# A helical minibinder against the Gag protein of Ceratopteris richardii

The starting design is a 75-residue minibinder that rests its first two helices on a largely helical surface of the Gag protein from Ceratopteris richardii. The target sequence may represent only one domain of that protein. All structures and binding effects described here are computed, not measured.

Target sequence: MANTDGMSQIMSDKMEKTNPHAWRLRMTNFLMGKGYWKYIEGENENAPQLPERNQTTNELRAYEEWNQGAQKVMYWLFVSIQDSMIRHIQDAETPKEAWNSMKLQLKNELHTLEKKGMSTSD

Starting design: ESLIEFLRRQLEEILELAKGDSRAVKWLMRFIIKRYKRYFSPEEFREIMKRVKKKTPFSFDDDFLEEVIDEVLRS

Predicted complex (target, then binder):
Amino acid sequence: MANTDGMSQIMSDKMEKTNPHAWRLRMTNFLMGKGYWKYIEGENENAPQLPERNQTTNELRAYEEWNQGAQKVMYWLFVSIQDSMIRHIQDAETPKEAWNSMKLQLKNELHTLEKKGMSTSD
Amino acid sequence: ESLIEFLRRQLEEILELAKGDSRAVKWLMRFIIKRYKRYFSPEEFREIMKRVKKKTPFSFDDDFLEEVIDEVLRS
């Protein structure tokens, strides 16, 4: 319950294709309120470097901390969107990549639906 | 501390975050495994997942784990 109050709102008001601006506003406010907006725009946009060998303790801690925060943001993004859009972010390697891909795909799907004339019932 | 322990803790967190939603669990596992795959061989990943399953007090579908590992390691 404690870490799900805003999550419950996000899950119950999943993004709809008709108003991507509402999704962006809700998710922006949610991530800012949690202190995680920095994974979208800020100091945590990229994972810290971690060499393949001879890692220092500080490098390992920074890498783990980044990944722990990033996976929370990725989870929140996953539950905030409709299932039909999940495949467009499954290759994202950072929360920023997922965020930007979602914005682009929502815009493209609205445009594509209007252009295709919706002649299929399949 | 080691990368094995980091991966184990993150996989346990995924199960706590998304419990009851197998699609979210699978999706998050892909994200995490992609980030660690260059540090482990496929055999090492399978061994790590066996240890996580043994240490975690819940049932976990072996076919699900194998699907995720195979999907990520093909890339």

Binder helix 1 runs along the target from Leu60 past Glu64 and Gln71 to Tyr75. Helix 2 lays Trp27, Leu28 and Phe31 against the region around target Met74, and ends with Tyr39 on the loop holding target Leu50 and Glu52. Each design below is made from the best design so far and compared with it. Substitutions always refer to the binder.

## F6Y and R38N

Binder Phe6, in helix 1, lies against target Leu60 and Glu64, while Arg38, in helix 2, forms a salt bridge with target Glu52. With tyrosine and asparagine in their places, the design is predicted to bind far more weakly and is set aside.

Tyr6 touches the same residues as phenylalanine, but Asn38 has no lasting partner. Either the lost salt bridge or the added hydroxyl could be responsible, and this pair cannot separate them.

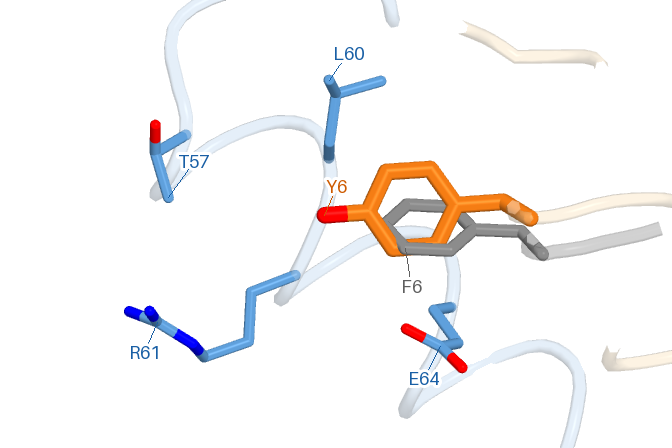
F6Y beside target Leu60 and Glu64, with the old side chain in gray, the new one in orange and target residues in blue. Each close-up shows one of several predicted models, with close polar atoms joined by dashes; the text follows the consensus of the predictions, so the two can differ.

## L28V

Leu28, in binder helix 2, sits against target Met74 and Tyr75. Shortening it to valine leaves the score about level, so leucine stays.

Val28 reaches Tyr75 but not Met74, and binder Ile14 now also meets Tyr75. That extra packing may offset the smaller side chain.

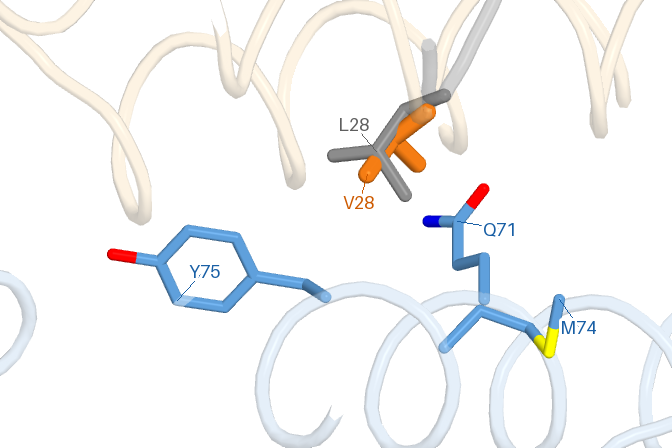
L28V with target Gln71, Met74 and Tyr75.

## Q10N

Binder Gln10, in helix 1, lies against target Asn67 and Gln68, and its backbone hydrogen bonds to target Gln71. With asparagine here, the modelled interface improves, and this becomes the best design so far.

Asn10 only grazes those residues. However, binder Arg35 now packs against target Asn67, and binder Tyr36 hydrogen bonds to it. The shorter amide may leave room for helix 2 to engage Asn67.

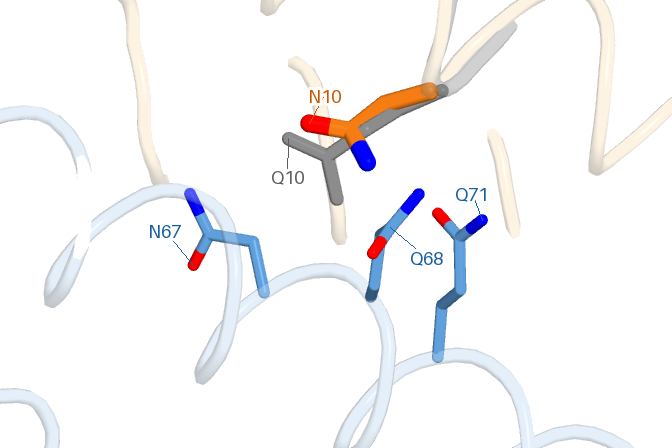
Q10N with target Asn67, Gln68 and Gln71.

## S2T and F6A

Ser2, in the binder's N-terminal loop, has no regular contact, and Phe6 covers target Leu60 and Glu64. The design with threonine and alanine is predicted to bind more tightly, and both substitutions are carried forward.

Thr2 brushes Leu60 and Ala6 touches Glu64. Binder Arg9 gains packing on Glu64, Asn10 a hydrogen bond to its backbone, and Leu28 a contact with target Gln71, although Glu13 loses its bond to Gln71. Removing the ring may let helix 1 settle closer, but neither substitution is tested alone.

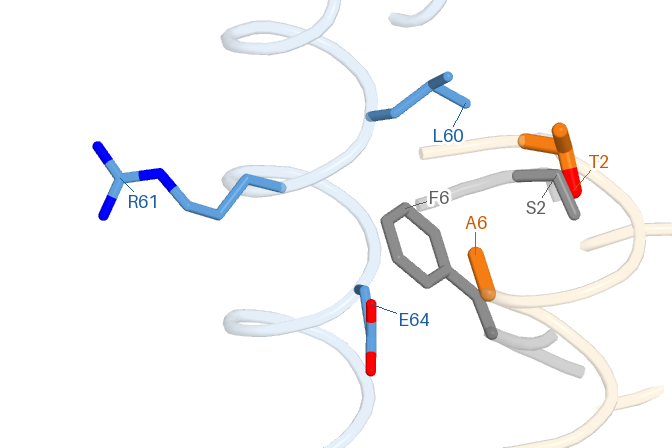
F6A and S2T near target Leu60, Arg61 and Glu64.

## R30K

Arg30, in binder helix 2, makes only glancing contact with target Gln90. Lysine is predicted to bind about equally well and is not adopted.

Lys30 finds no consistent partner. The exchange preserves the positive charge at a peripheral position, so there is probably little to gain or lose.

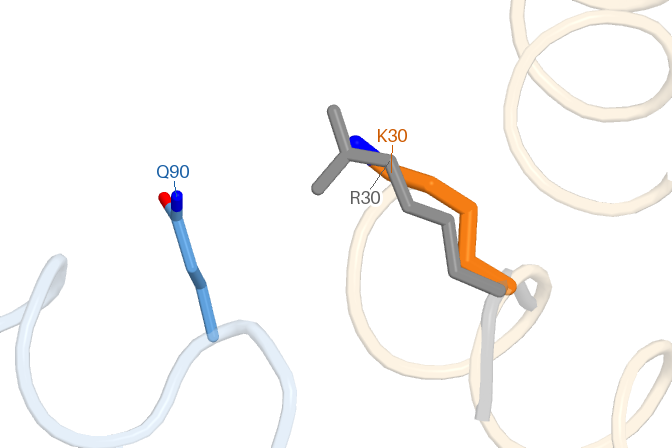
R30K near target Gln90.

## R23E

Binder Arg23, early in helix 2, rests on target Phe78 and forms a salt bridge with target Asp83. Reversing its charge makes no appreciable difference to the score, and arginine is retained.

Glu23 loses the bridge and hardly reaches Phe78. Ion pairs at the edge of an interface compete with water, which may explain why this one seems dispensable.

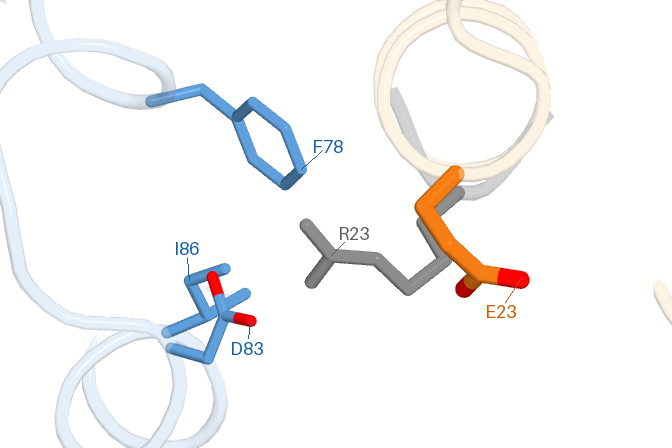
R23E with target Phe78, Asp83 and Ile86.

## A6R

Binder Ala6 touches only target Glu64. A design with arginine here scores level with the best design so far, which keeps its alanine.

Arg6 extends across target Leu60 and Arg61 and forms a salt bridge with Glu64. The cost of ordering a long, flexible side chain, close to another positive charge, may cancel the added contacts.

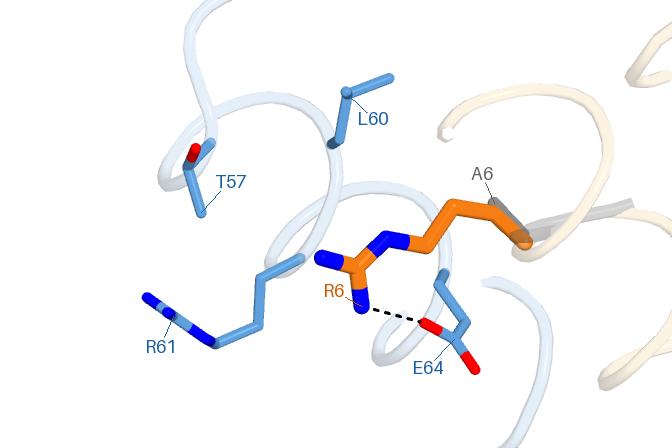
A6R with target Leu60, Arg61 and Glu64.

## A6G and R38N

This design removes the methyl group that binder Ala6 places against target Glu64, and replaces Arg38, the partner of target Glu52, with asparagine. Predicted binding is essentially unchanged, and neither substitution is kept.

Gly6 only skims Glu64, and Asn38 again lacks a stable contact. Since the salt bridge can be spared here, tyrosine becomes the likelier cause of the drop with F6Y and R38N, although the surrounding sequence has since changed.

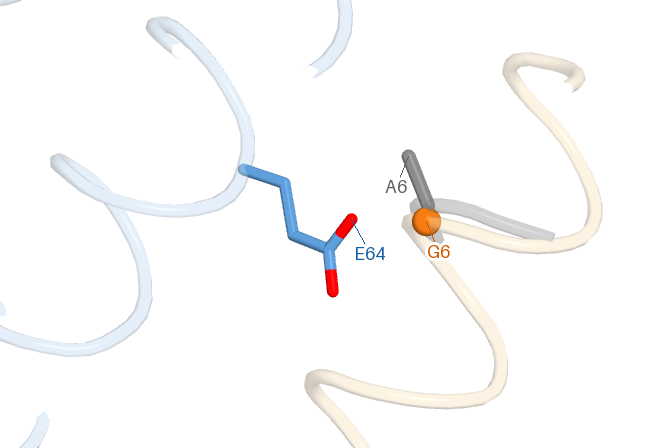
A6G beside target Glu64.

## L28K and F31H

In the middle of helix 2, binder Leu28 contacts target Gln71, Met74 and Tyr75, and Phe31 contacts target Ala70, Gln71, Met74 and Glu93. With lysine and histidine, the design scores far below the best design so far and is dropped.

The model cannot place this binder reliably, so no new contacts can be described. Putting a charge and a polar ring into a mostly hydrophobic patch is a plausible cause, with the share of each unknown.

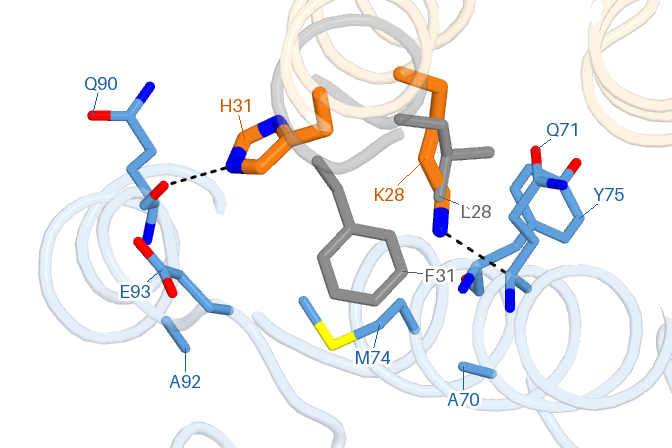
F31H and L28K with target Ala70, Gln71, Met74, Tyr75 and Glu93.

## L28Y and I32A

Binder Leu28, between target Gln71, Met74 and Tyr75, becomes tyrosine. Ile32, a turn away against target Asn67 and Gln71, becomes alanine. The modelled interface deteriorates sharply, and both original residues stay.

Tyr28 meets Met74, Tyr75 and Phe78 of the target and hydrogen bonds to the Tyr75 backbone, while Ala32 scarcely reaches Gln71. Binder Glu13 gains a salt bridge with target Lys72, but Arg9 and Asn10 lose contacts with target Glu64. Added bulk beside a new gap may shift the binder and loosen helix 1.

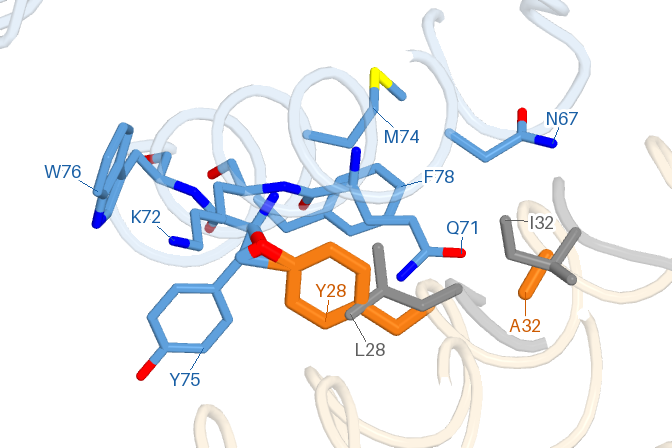
L28Y and I32A with target Asn67, Gln71, Met74, Tyr75 and Phe78.

## L28M and R35M

Methionine replaces both binder Leu28, on the Met74 patch of the target, and Arg35, which lies along target Tyr63 and Asn67 and hydrogen bonds to Tyr63 through its backbone. The design is predicted to bind neither better nor worse and is not taken further.

Both methionines reproduce the old contacts. Binder Trp27 gains a hydrogen bond to the Met74 backbone, while Tyr36 loses its bond to Asn67. Position 35 appears to rely more on its long aliphatic stem than on charge.

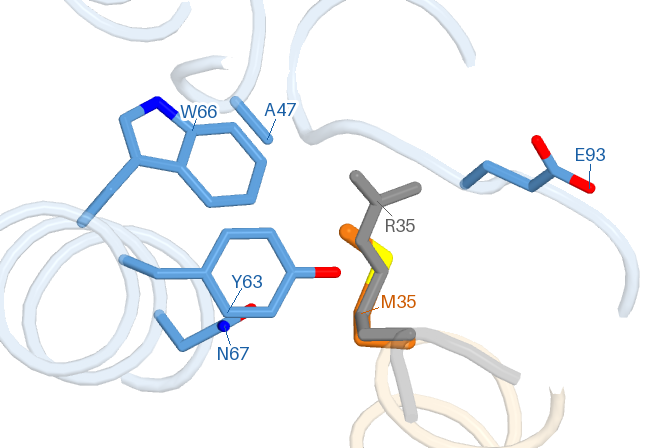
R35M with target Tyr63, Trp66, Asn67 and Glu93.

## R30S and Y39M

Binder Arg30 just brushes target Gln90. Tyr39 lies on target Leu50 and Glu52 and hydrogen bonds to the Leu50 backbone. Serine and methionine give a comparable score, so the best design so far stands.

Ser30 has no regular contact, and Met39 keeps only the packing on Leu50. Binder Trp27 gains a bond to the Gln90 backbone, and Glu13 loses packing on target Gln68. Nonpolar contact with Leu50 may be enough at this end of helix 2.

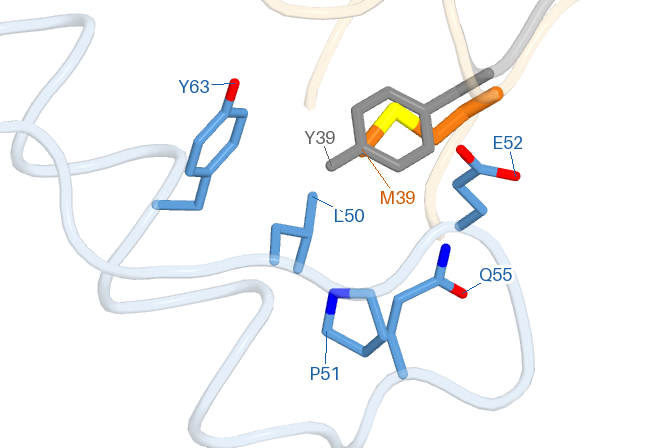
Y39M with target Leu50, Pro51, Glu52 and Tyr63.

## R23A

Here binder Arg23, which contacts target Phe78 and pairs with target Asp83, is trimmed to alanine. The prediction hardly moves, and arginine remains.

Ala23 has only a faint contact with Phe78. Together with R23E, this suggests that the side chain contributes little despite its salt bridge.

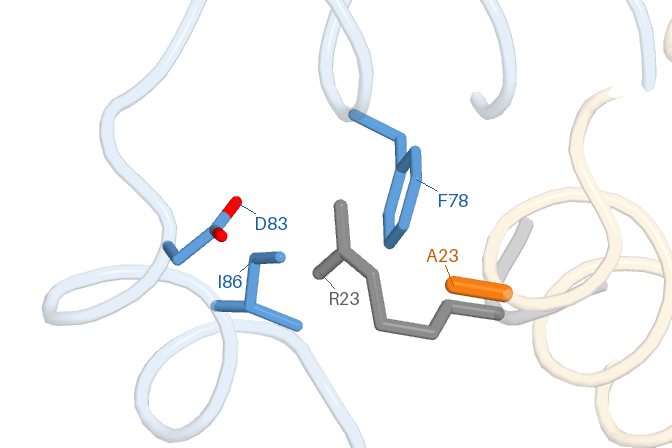
R23A with target Phe78, Asp83 and Ile86.

## A6N and Y39F

Binder Ala6, against target Glu64, becomes asparagine, and Tyr39 loses the hydroxyl with which it can bond to the backbone of target Leu50. The design scores on a par with the best design so far, and the pair is left behind.

Asn6 still touches Glu64 and hydrogen bonds to the backbone of target Leu60. Phe39 keeps the packing on Leu50 and Glu52, while binder Arg38 takes over bonding to the Leu50 backbone. As with Y39M, the hydroxyl looks optional.

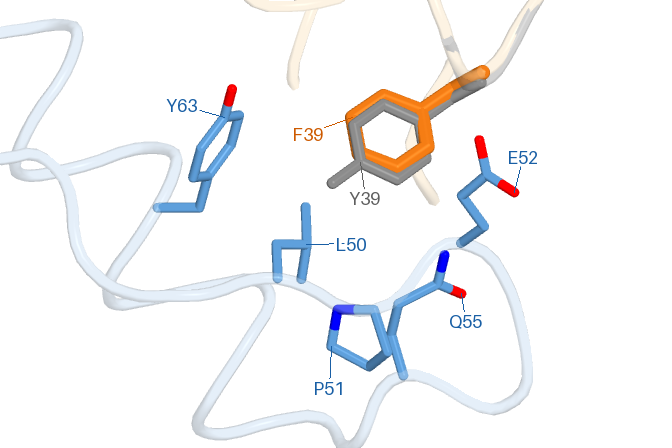
Y39F with target Leu50, Pro51, Glu52 and Tyr63.

## E13Q

Glu13, in binder helix 1, lies against target Gln68 and hydrogen bonds to it. Glutamine leaves predicted binding about where it was and is not carried forward.

Gln13 touches Gln68 and Gln71, bonding to the backbone of the first and to the second directly. This polar surface seems to accept an acid or an amide, perhaps because each new hydrogen bond merely replaces one with water.

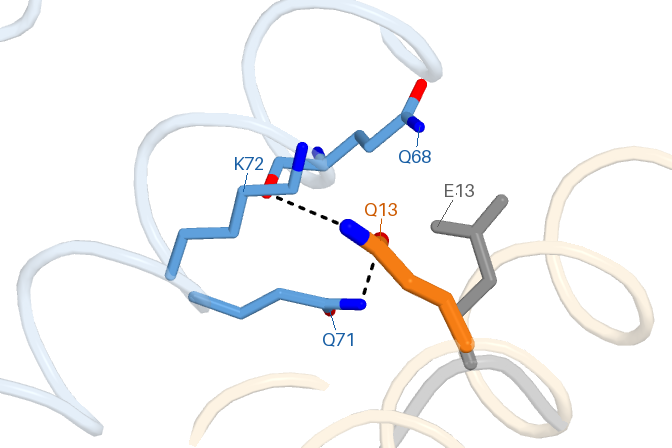
E13Q with target Gln68, Gln71 and Lys72.

## A18M

Ala18, in the loop between binder helices 1 and 2, sits against target Tyr75. With methionine, the design is inferior by the score, so alanine is kept.

Met18 touches the same tyrosine and gains no other partner. The contacts do not explain the decline, though a larger side chain may crowd the turn.

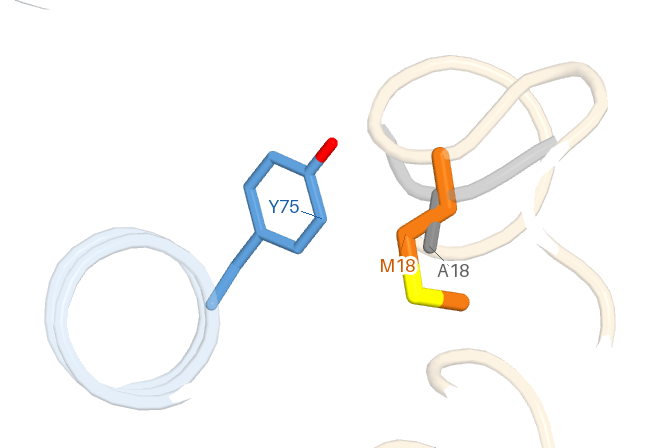
A18M against target Tyr75.

## F31E

Binder Phe31 lies among target Ala70, Gln71, Met74 and Glu93. Replacing the ring with glutamate yields much the same score, and phenylalanine stays.

Glu31 makes only light contacts. Binder Trp27 gains a hydrogen bond to the backbone of target Gln90, and Arg35 trades packing on target Asn67 for a hydrogen bond. Binder Asn10 and Tyr36 lose hydrogen bonds, and Glu13 approaches the like charge of target Glu64. These shifts do not readily explain the tolerance, but the result points toward lysine as the likelier problem in the L28K and F31H pair.

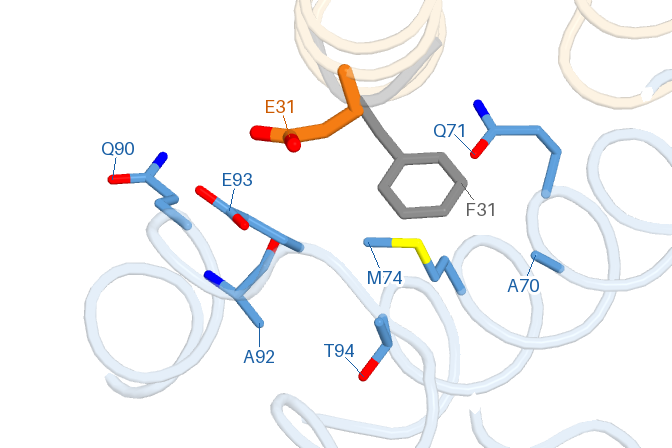
F31E with target Ala70, Gln71, Met74, Gln90 and Glu93.

## E1M and W27L

Glu1, at the binder's N-terminus, only grazes target Leu60. Trp27, in helix 2, sits among target Met74, Phe78, Ile89 and Gln90. With methionine and leucine, the design is predicted to bind better and becomes the best design so far.

Met1 packs against target Leu60 and Glu64, and Leu27 keeps all the tryptophan's neighbours. Binder Lys34 gains a hydrogen bond to the backbone of target Asp91, and Arg35 gains bonds to target Tyr63 and Asn67. Methionine removes an acid near Glu64, and leucine may let helix 2 seat more closely. Either or both could account for the gain.

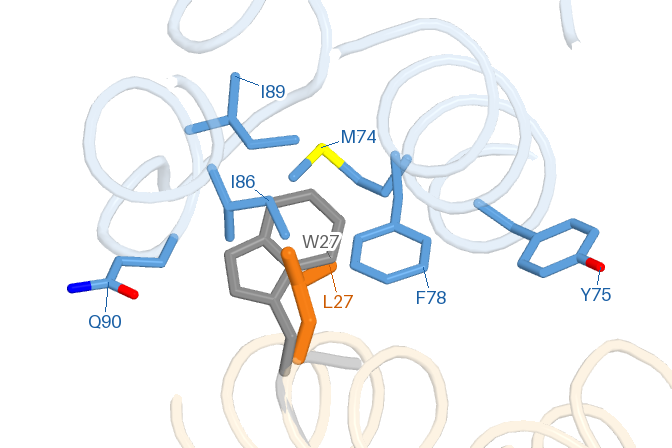
W27L with target Met74, Phe78, Ile89 and Gln90.

## The resulting design

The best design overall carries E1M, S2T, F6A, Q10N and W27L. It scores far above the starting design, and its interface is modelled with confidence.

Final sequence: MTLIEALRRNLEEILELAKGDSRAVKLLMRFIIKRYKRYFSPEEFREIMKRVKKKTPFSFDDDFLEEVIDEVLRS

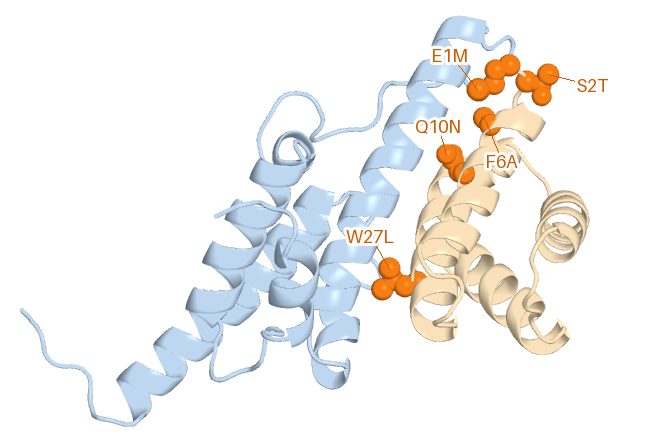
The final complex, with the target in pale blue, the binder in pale orange and side chains that differ from the start as orange spheres.

## What this target wants from a binder

The predictions favor medium-sized nonpolar side chains on the patch formed by target Met74, Tyr75 and Phe78. Leucine suits binder positions 27 and 28, and position 28 also accepts valine or methionine. Lysine or tyrosine at 28, and alanine at 32, are best avoided, though each was tested only alongside another substitution. Binder Leu17, Ala18 and Ala24 surround Tyr75, and position 18 does better with alanine than methionine.

Along helix 1, the predictions favor the short Asn10, which in the final design hydrogen bonds to target Glu64, Asn67 and Gln71. Position 6 accepts small or flexible side chains, while aromatic rings appear less suitable. Methionine at position 1, covering target Leu60, is part of a favored pair.

Further along helix 2, binder Ile32, Arg35 and Tyr36 meet the region around target Tyr63 and Asn67, with a long side chain seemingly sufficient at 35. Position 39 can cover target Leu50 with tyrosine, phenylalanine or methionine, and position 31 is more tolerant than its packing suggests. The charges at binder positions 13, 23, 30 and 38 appear largely optional, so the predictions favor a close fit over additional salt bridges.